Minibinder design against bacterial SsrA-binding protein

Target sequence: MSKKAPGANVIAQNKKARHIYELSDNHEAGISLTGSEVKSLRAGHVNFRDSYVDFRNGEAFLVGLHIAPYDNAGYAQHDPDRDRKLLLHAHEIENLARSVEQKGYTVVPTKLYFARGKVKVDIAVGRGKKLHDQREDLKRRAEDRDTQRELARF

Starting binder sequence: ESVIDQHARDRGLSRDDAARIAKLGARMLREGASEKNQNELQRRFPRLFIRLAAMSPDELRAVERAQ

A model of the two together, with the target as the first chain:
């Protein structure tokens, strides 16, 4: 009657996020889904697009995930682009929200998968890779001018 | 649908305000920016940042010049 716990069945991976961000601090989250959404995920009809995790009133939501409509769901069809509540421990939400607010990092989904009959999403803290400080560009010069303005207060 | 229109919809902004922000973001990514300024863009406008970070320099220039 008990079955060996299967390995995770990967639904989709967010390869774009890996190119955009240095990713750290990985967490597994549950995700609140409708039946039609689960059916679309089993068919692989999902796209991470520009999704990220938003924190509201002590809760976490996955914003911007596209789960395509399931073709035979009838009147039980889901909004493909709705915000979806993530299931995380409260202390995880608090720590992640602090990183976003204080450091300006973004929390992004990295993988969707089935585990033990449920859909799980991996999320990670992302620090943007496109730092060009050493490239002597015009933006750096504008910031140096702002610093000089502050010093000129003498 | 342009990145400007997407940003306006995502944030409930007028198109003019969304364009101003998107063009600033595109210039920051094309020319580079301090870590502090890039982090502020990411914190305030994460979806815009993700969209722009996936663009080529030519695509970023097109955003900067958009009507």
């Amino acid at each position: 009657m008990s079955k060996k716990a299967p390995g995770a069945n990967v639904i989709a991976q967010n390869k774009k996020a890996r190119h955009i961000y240095e990713l750290s601090d990985n967490h597994e989250a549950g995700i609140s889904l409708t039946g039609s959404e689960v059916k679309s995920l089993r068919a692989g009809h999902v796209n991470f697009r520009d999704s990220y995790v938003d924190f509201r009133n002590g809760e976490a939501f996955l914003v911007g995930l596209h789960i395509a409509p399931y073709d035979n769901a009838g009147y039980a069809q889901h909004d493909p682009d709705r915000d979806r509540k993530l299931l995380l421990h409260a202390h995880e939400i608090e720590n992640l929200a602090r990183s976003v607010e204080q450091k300006g990092y973004t929390v992004v989904p990295t993988k969707l998968y089935f585990a033990r009959g449920k859909v799980k999403v991996d999320i990670a803290v992302g620090r943007g890779k496109k730092l060009h400080d050493q490239r002597e560009d015009l933006k750096r010069r504008a910031e140096d001018r702002d610093t000089q303005r502050e010093l000129a207060r003498f | 649908e342009s990145v400007i229109d997407q940003h306006a919809r995502d944030r409930g902004l007028s198109r003019d305000d969304a364009a101003r922000i998107a063009k600033l973001g595109a210039r920051m990514l094309r020319e580079g920016a301090s870590e502090k300024n890039q982090n502020e863009l990411q914190r305030r406008f994460p979806r815009l940042f993700i969209r722009l970070a996936a663009m080529s320099p030519d695509e970023l220039r097109a955003v900067e010049r958009a009507q």

All structures and outcomes below are computed predictions, and none has been tested at the bench.

1. The mutant carrying P46E and A53E is expected to be a much weaker binder than its parent, the starting design. Both positions lie in binder helix 4, where P46 rests against target Y52 and A53 against target I20. The mutant has no reliable placement on the target. Putting carboxylates against aromatic and aliphatic surfaces probably costs hydration without offering a charged partner, though the two effects cannot be separated. The parent stays.

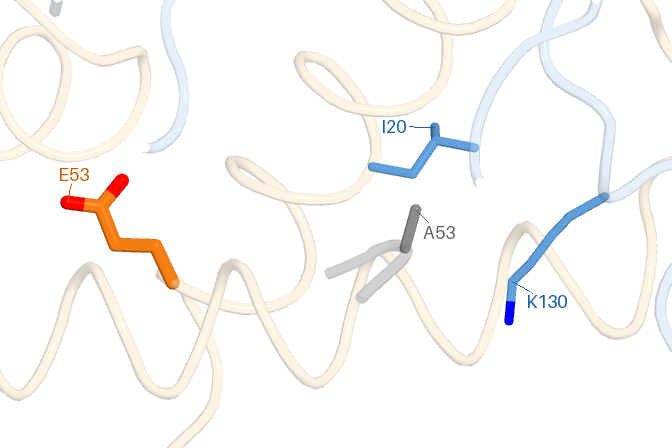
A53E near target I20 and K130, with the mutant laid onto the parent's pose, the old side chain in gray, the new one in orange and target residues in blue. These views use one predicted model apiece and draw its polar contacts as dashes; the text follows the consensus of the predictions, so the two can differ.

2. With R43D and M55F, the modelled interaction gets far weaker. In the parent, R43 in helix 3 forms a salt bridge with target E101 and lies against target G104, while the loop residue M55 makes no lasting contact. The mutant's binding mode is uncertain. Aspartate would turn the attraction to E101 into repulsion, which makes R43D the likelier cause, but M55F may contribute. Neither is kept.

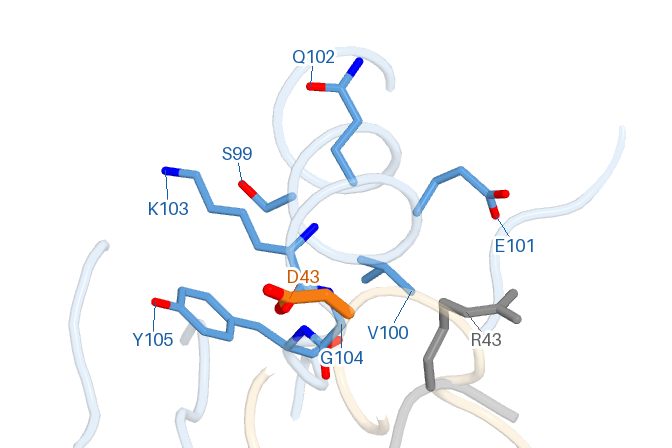
R43D overlaid on the parent's pose, beside target residues S99 to Y105.

3. Combining P46F with A54G is computed to be strongly unfavorable. These helix 4 positions touch target Y52 and K16, respectively, in the parent, and the mutant does not settle into a dependable complex. Phenylalanine may be too bulky for the proline's site, while glycine removes a contacting methyl group and tends to destabilize helices. Both mutations are dropped.

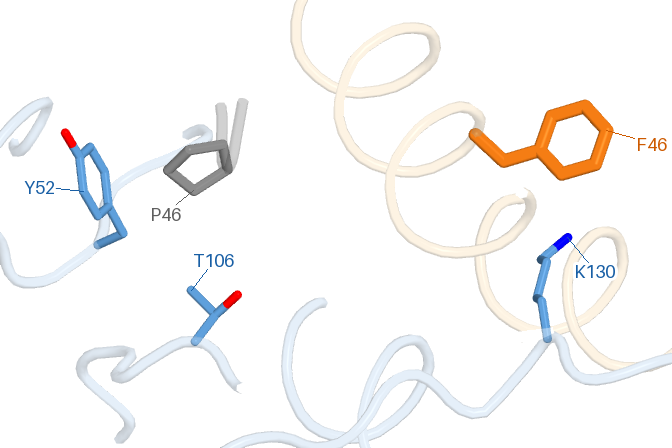
P46F superimposed on the parent's pose, with target Y52, T106 and K130.

4. E31L underperforms the parent in silico. E31, in helix 2, has no persistent partner, whereas the leucine lies against target E143. Binder R27 also reaches E143, and binder S34 and N37 gain hydrogen bonds to target D144. Binder Q42 loses its hydrogen bond to the backbone of target G104. These mostly added contacts do not explain the decline, and the parent is retained.

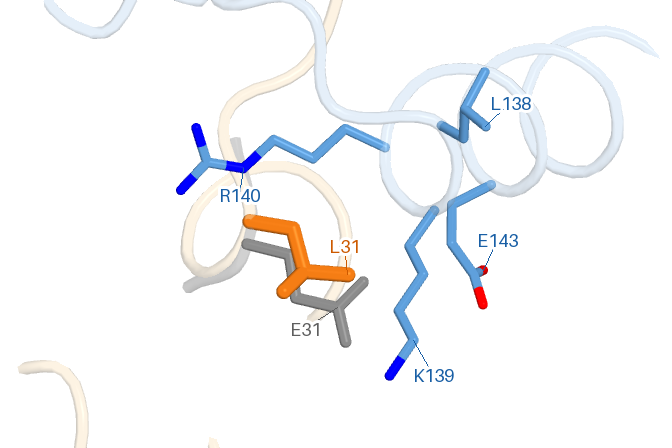
E31L with target L138, K139, R140 and E143.

5. The pair E31Q and E35D leaves predicted binding about the same. Q31 only grazes target H132, D133, K139, R140 and E143. In helix 3, D35 keeps the salt bridge that E35 makes with target R127 and adds one with target K130, so the shorter acid appears able to serve these basic residues. The backbone of binder A33 also bonds to K130, while binder R20 comes near the like-charged target R153. With no net gain, the parent stays.

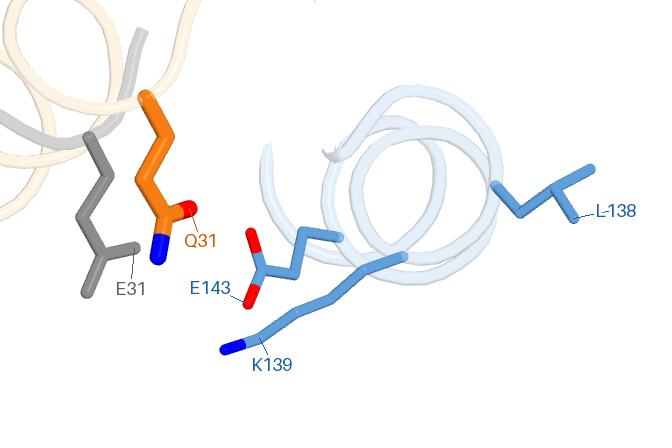
E31Q alongside target L138, K139 and E143.

6. The mutant with Q38M and I50F is expected to be a stronger binder. In helix 3, Q38 gives up a hydrogen bond to the backbone of target G128, and the methionine packs against target L131 instead. In helix 4, I50 touches only target Y21 and D50, whereas the phenylalanine also reaches target K16, A17, I20 and R49. The ring plausibly covers more of this surface, including the aliphatic parts of its charged side chains.

Nearby, binder Q42 trades its bond to target G104 for a hydrogen bond and packing with target T106. Binder F49 loses contact with target I20, and binder R20 approaches target R153. Both mutations add nonpolar contact, but neither is tested alone, so the credit is shared. This mutant becomes the parent.

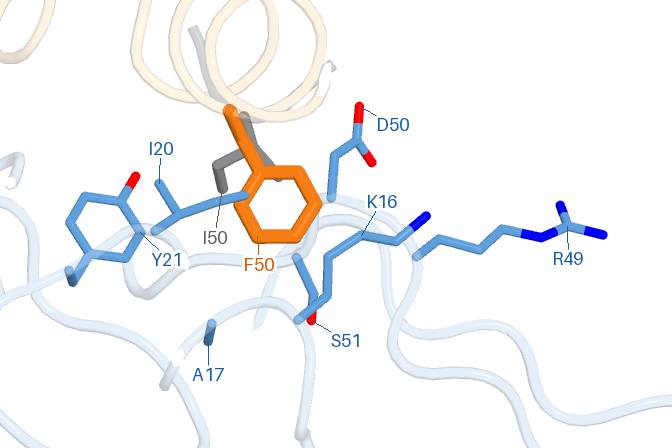
I50F among target K16, A17, I20, Y21, R49, D50 and S51.

7. Q42F is predicted to diminish binding sharply. In the parent, this helix 3 glutamine lies against target Y21, Y105 and T106, and hydrogen-bonds to T106 and the backbones of target G126 and G128. The mutant cannot be placed with confidence. A phenyl ring can make none of those hydrogen bonds and may also crowd the site. Q42 is kept.

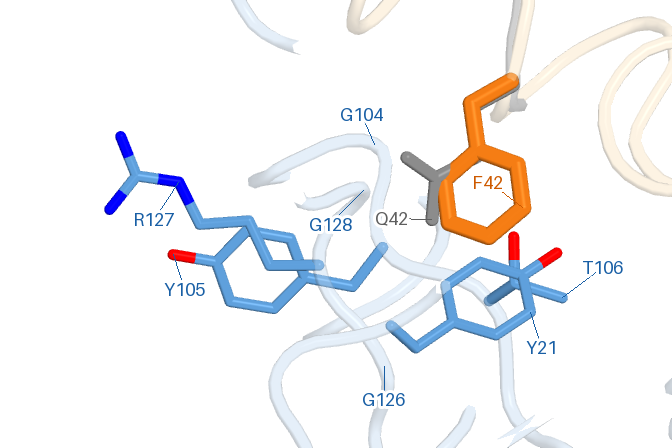
Q42F laid onto the parent's pose, with target Y21, G104 to T106 and G126 to G128.

8. D17F together with R47M underperforms by a wide margin in silico. D17, in helix 2, touches target F154. R47, in helix 4, lies along target D50 and Y52 and forms a salt bridge with D50. No well-defined complex emerges for the mutant. Methionine keeps a long, flexible chain but no charge, so the missing salt bridge is a plausible cause, although D17F is not excluded. The parent is unchanged.

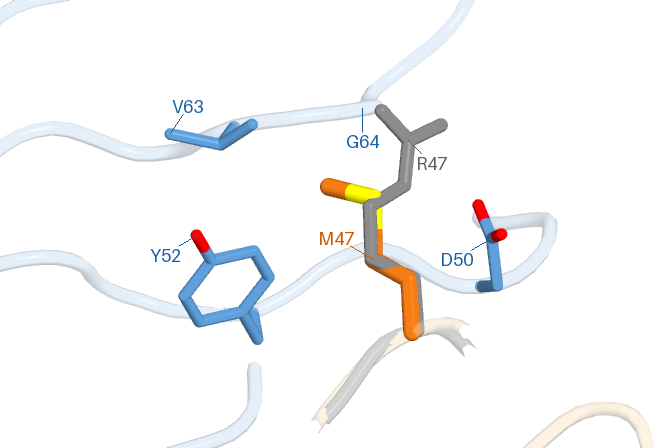
R47M overlaid on the parent's pose, near target D50, Y52, V63 and G64.

9. With F49L and R51K, both in helix 4, the modelled interaction becomes much weaker. F49 sits against target Y21 and G128, but the smaller leucine holds no stable contact. K51 preserves the arginine's salt bridge with target D50 without its packing. Binder S34 and N37 gain hydrogen bonds to target D144, and N37 leaves target Q148. Even these conservative replacements appear to give up useful surface coverage, and both are discarded.

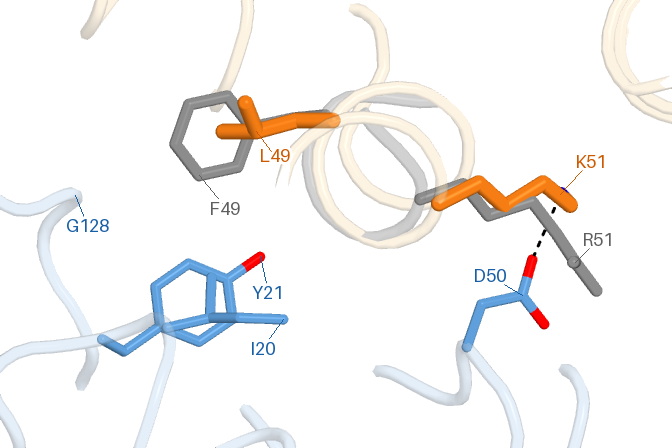
F49L and R51K with target I20, Y21, D50 and G128.

10. The combination of E31K and F50M is computed to be highly unfavorable. In the current parent, E31 makes a backbone hydrogen bond to target R140 and sits near the like-charged target E143. K31 instead forms a salt bridge with E143. Binder R27 gains another with target E150, and binder S34 and N37 bond to target D144. At position 50, methionine still touches target I20, Y21 and D50 but loses target K16, A17 and R49. The lost ring may outweigh the new polar contacts, though neither mutation is isolated. The parent stands.

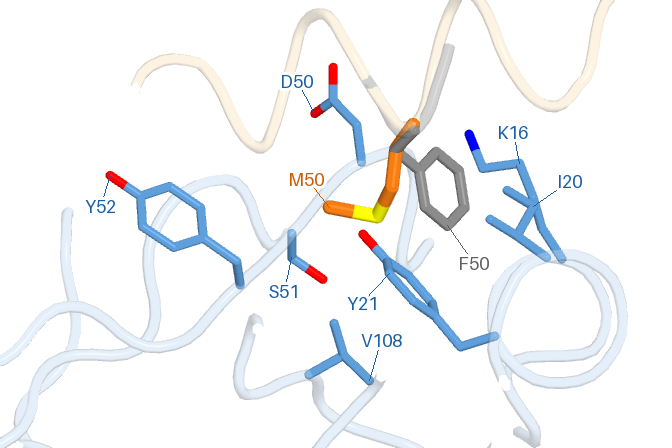
F50M with target K16, I20, Y21, D50, S51, Y52 and V108.

11. D17W performs on a par with the parent in silico. Tryptophan rests against target F154, as aspartate does, and binder S34 and N37 again pick up hydrogen bonds to target D144. Tolerance of such different side chains suggests that this helix 2 position contributes little, and that an aromatic residue here is not enough to explain mutant 8. D17 is retained.

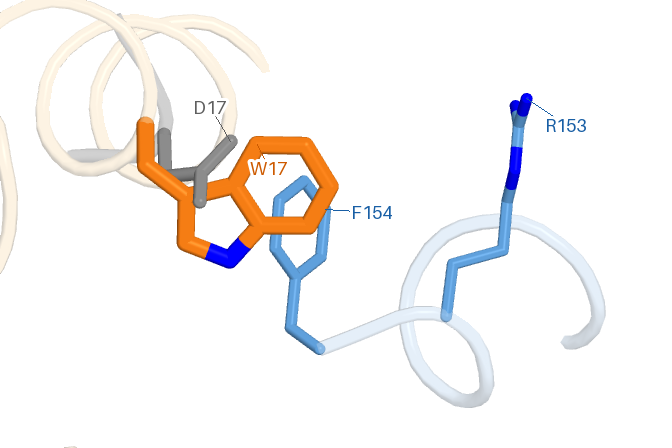
D17W next to target R153 and F154.

12. M28Q is computed to be roughly neutral. M28, in helix 2, contacts target T147 and L151, while the more polar glutamine finds no consistent partner. Binder N37 also loses its hydrogen bond to the backbone of target D144 and its packing against target Q148. These contacts with the target's C-terminal helix therefore seem dispensable, but the mutation offers no gain and is not carried forward.

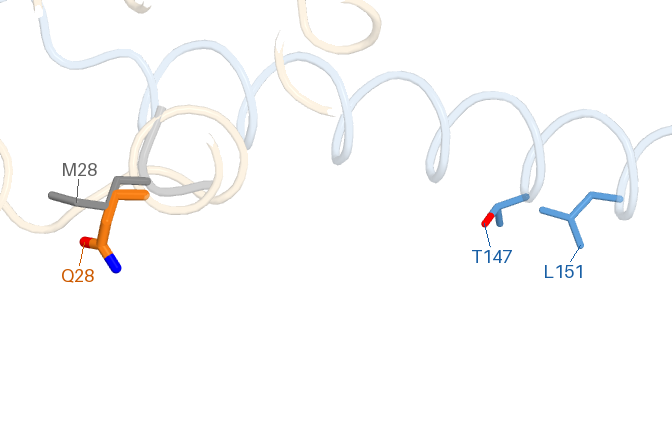
M28Q beside target T147 and L151.

13. N39L is predicted to boost binding. The helix 3 asparagine donates a hydrogen bond to the backbone of target K103. Leucine gives that up and nestles against target G104, Y105 and L131, the last of which binder M38 also touches. Burying this largely nonpolar patch is probably worth more than the hydrogen bond, for which water can compete. Here the gain belongs to a single mutation, and the mutant becomes the parent.

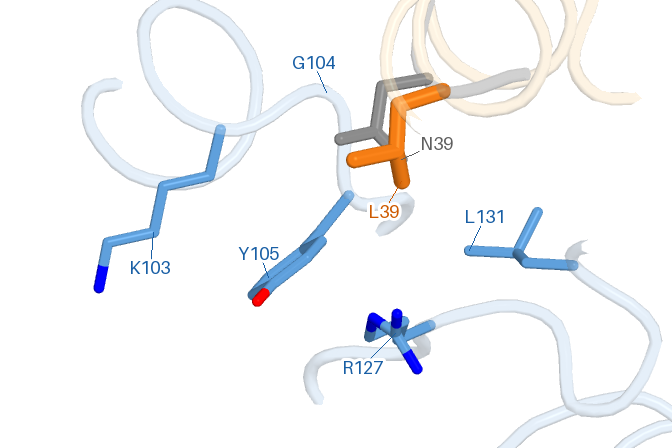
N39L among target K103, G104, Y105, R127 and L131.

14. The mutant bearing Q42M and F50M is expected to be a far weaker binder. Its position on the target is unresolved. Methionine is close to glutamine in size but cannot reproduce the amide's hydrogen bonds to target T106, G126 and G128. The same mutant removes the F50 ring from the surface around target I20 and Y21. Either loss could be responsible, and both mutations are rejected.

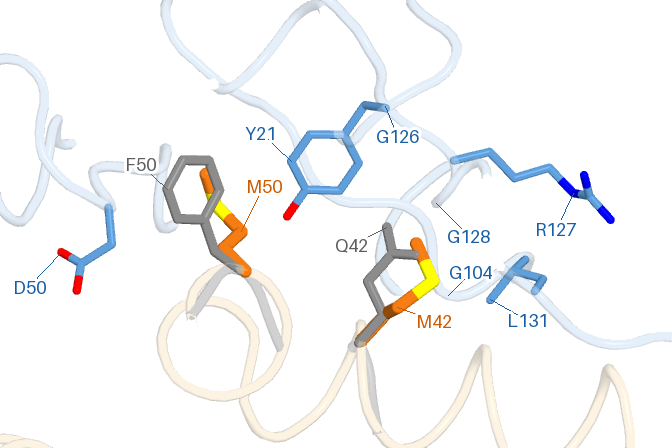
F50M and Q42M superimposed on the parent's pose, with target Y21, D50, G104, G126, R127, G128 and L131.

15. S34M paired with F49E is predicted to diminish binding severely. In this parent, the loop residue S34 bonds to target D144 through both backbone and side chain, and F49 lies against target Y21, G128 and L131. The mutant yields no trustworthy binding mode. Methionine removes the serine hydroxyl, and glutamate puts a charge on a largely nonpolar surface. Together with mutant 9, this suggests that position 49 needs its ring, although it is never changed alone. The parent stays.

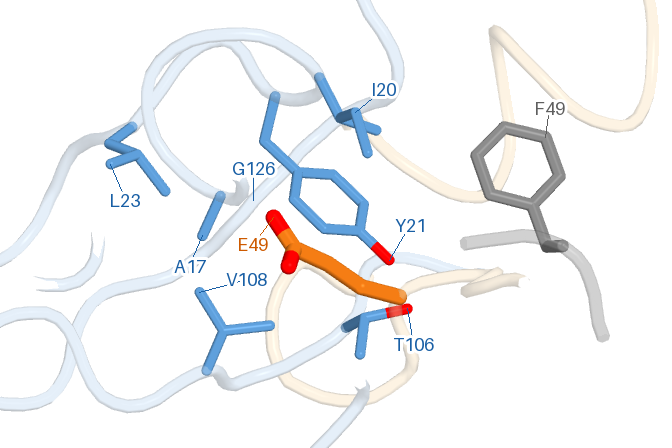
F49E laid onto the parent's pose, near target A17, I20, Y21, L23, T106, V108 and G126.

16. With Q42S, the modelled interaction gets dramatically weaker. Serine only brushes target G104 and T106, losing the glutamine's hydrogen bonds and its packing against target Y21. Binder R43 also loses its salt bridge with target E101, and the backbone hydrogen bonds linking binder S34 and N37 with target D144 disappear. Polarity alone is evidently insufficient. Taken with the phenylalanine and methionine mutants, this suggests that the site needs both glutamine's reach and its amide. Q42 remains.

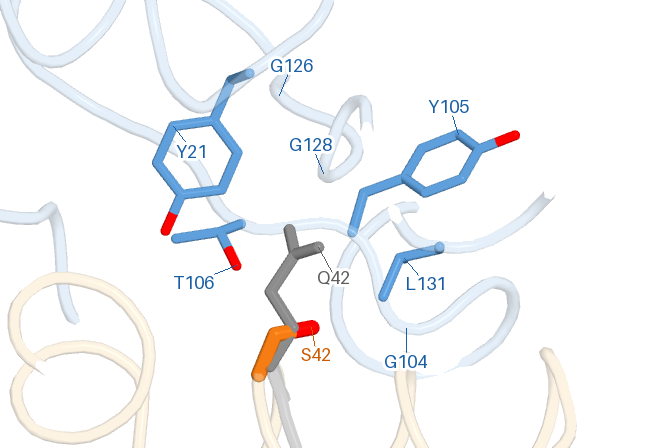
Q42S with target Y21, G104, Y105, T106, G126, G128 and L131.

17. M28W with R47L heavily underperforms in silico. In the parent, M28 touches target T147 and L151, and R47 engages target D50 and Y52. The mutant's docking is again unreliable. As in mutant 8, a neutral side chain at position 47 cannot form the salt bridge with D50. Position 28 tolerates glutamine, but the bulk of tryptophan could do harm of its own. Neither mutation is kept.

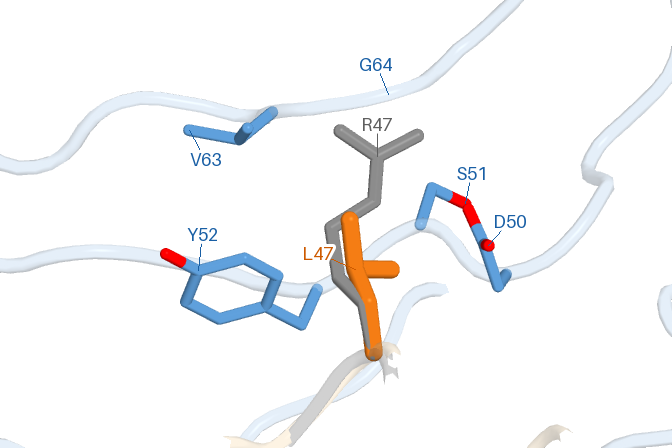
R47L overlaid on the parent's pose, with target D50, S51, Y52, V63 and G64.

The best design overall is mutant 13, which carries Q38M, N39L and I50F. It outperforms the starting design in silico, and its interface is predicted with confidence.

Final binder sequence: ESVIDQHARDRGLSRDDAARIAKLGARMLREGASEKNMLELQRRFPRLFFRLAAMSPDELRAVERAQ

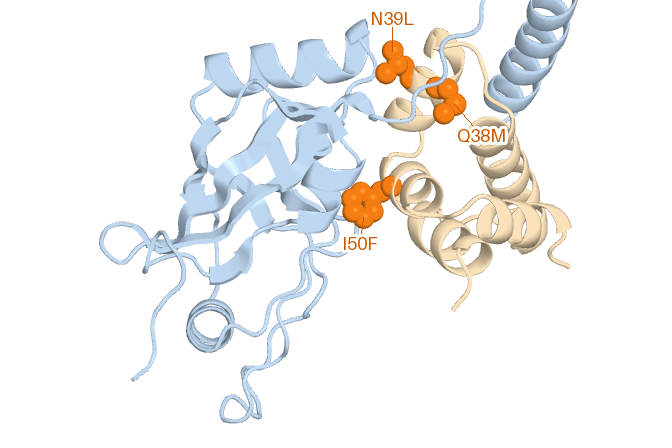
The final complex, with the target in pale blue, the binder in pale orange and the side chains that differ from the start as orange spheres.

The predictions favor an interface carried by binder helices 3 and 4, with a polar anchor among nonpolar contacts. The anchor is glutamine at position 42, bonding to target T106 and the backbones of G126 and G128. Beside it, they favor leucine at 39 against target G104, Y105 and L131. Methionine at 38 against target L131 and phenylalanine at 50 over target K16, A17, I20 and Y21 are favored as a pair.

Evidence from double mutants also supports keeping phenylalanine at binder position 49 against target Y21, arginine at 43 opposite target E101, and arginines at 47 and 51 around target D50. It likewise supports the compact P46, A53 and A54 along helix 4.

The predictions argue against replacing Q42, shrinking either phenylalanine, removing the positive charges that meet target acids, or placing carboxylates on the nonpolar contacts. Added contacts from binder helix 2 and the following loop to the target's C-terminal region, from E143 to F154, bring no computed gain in these mutants.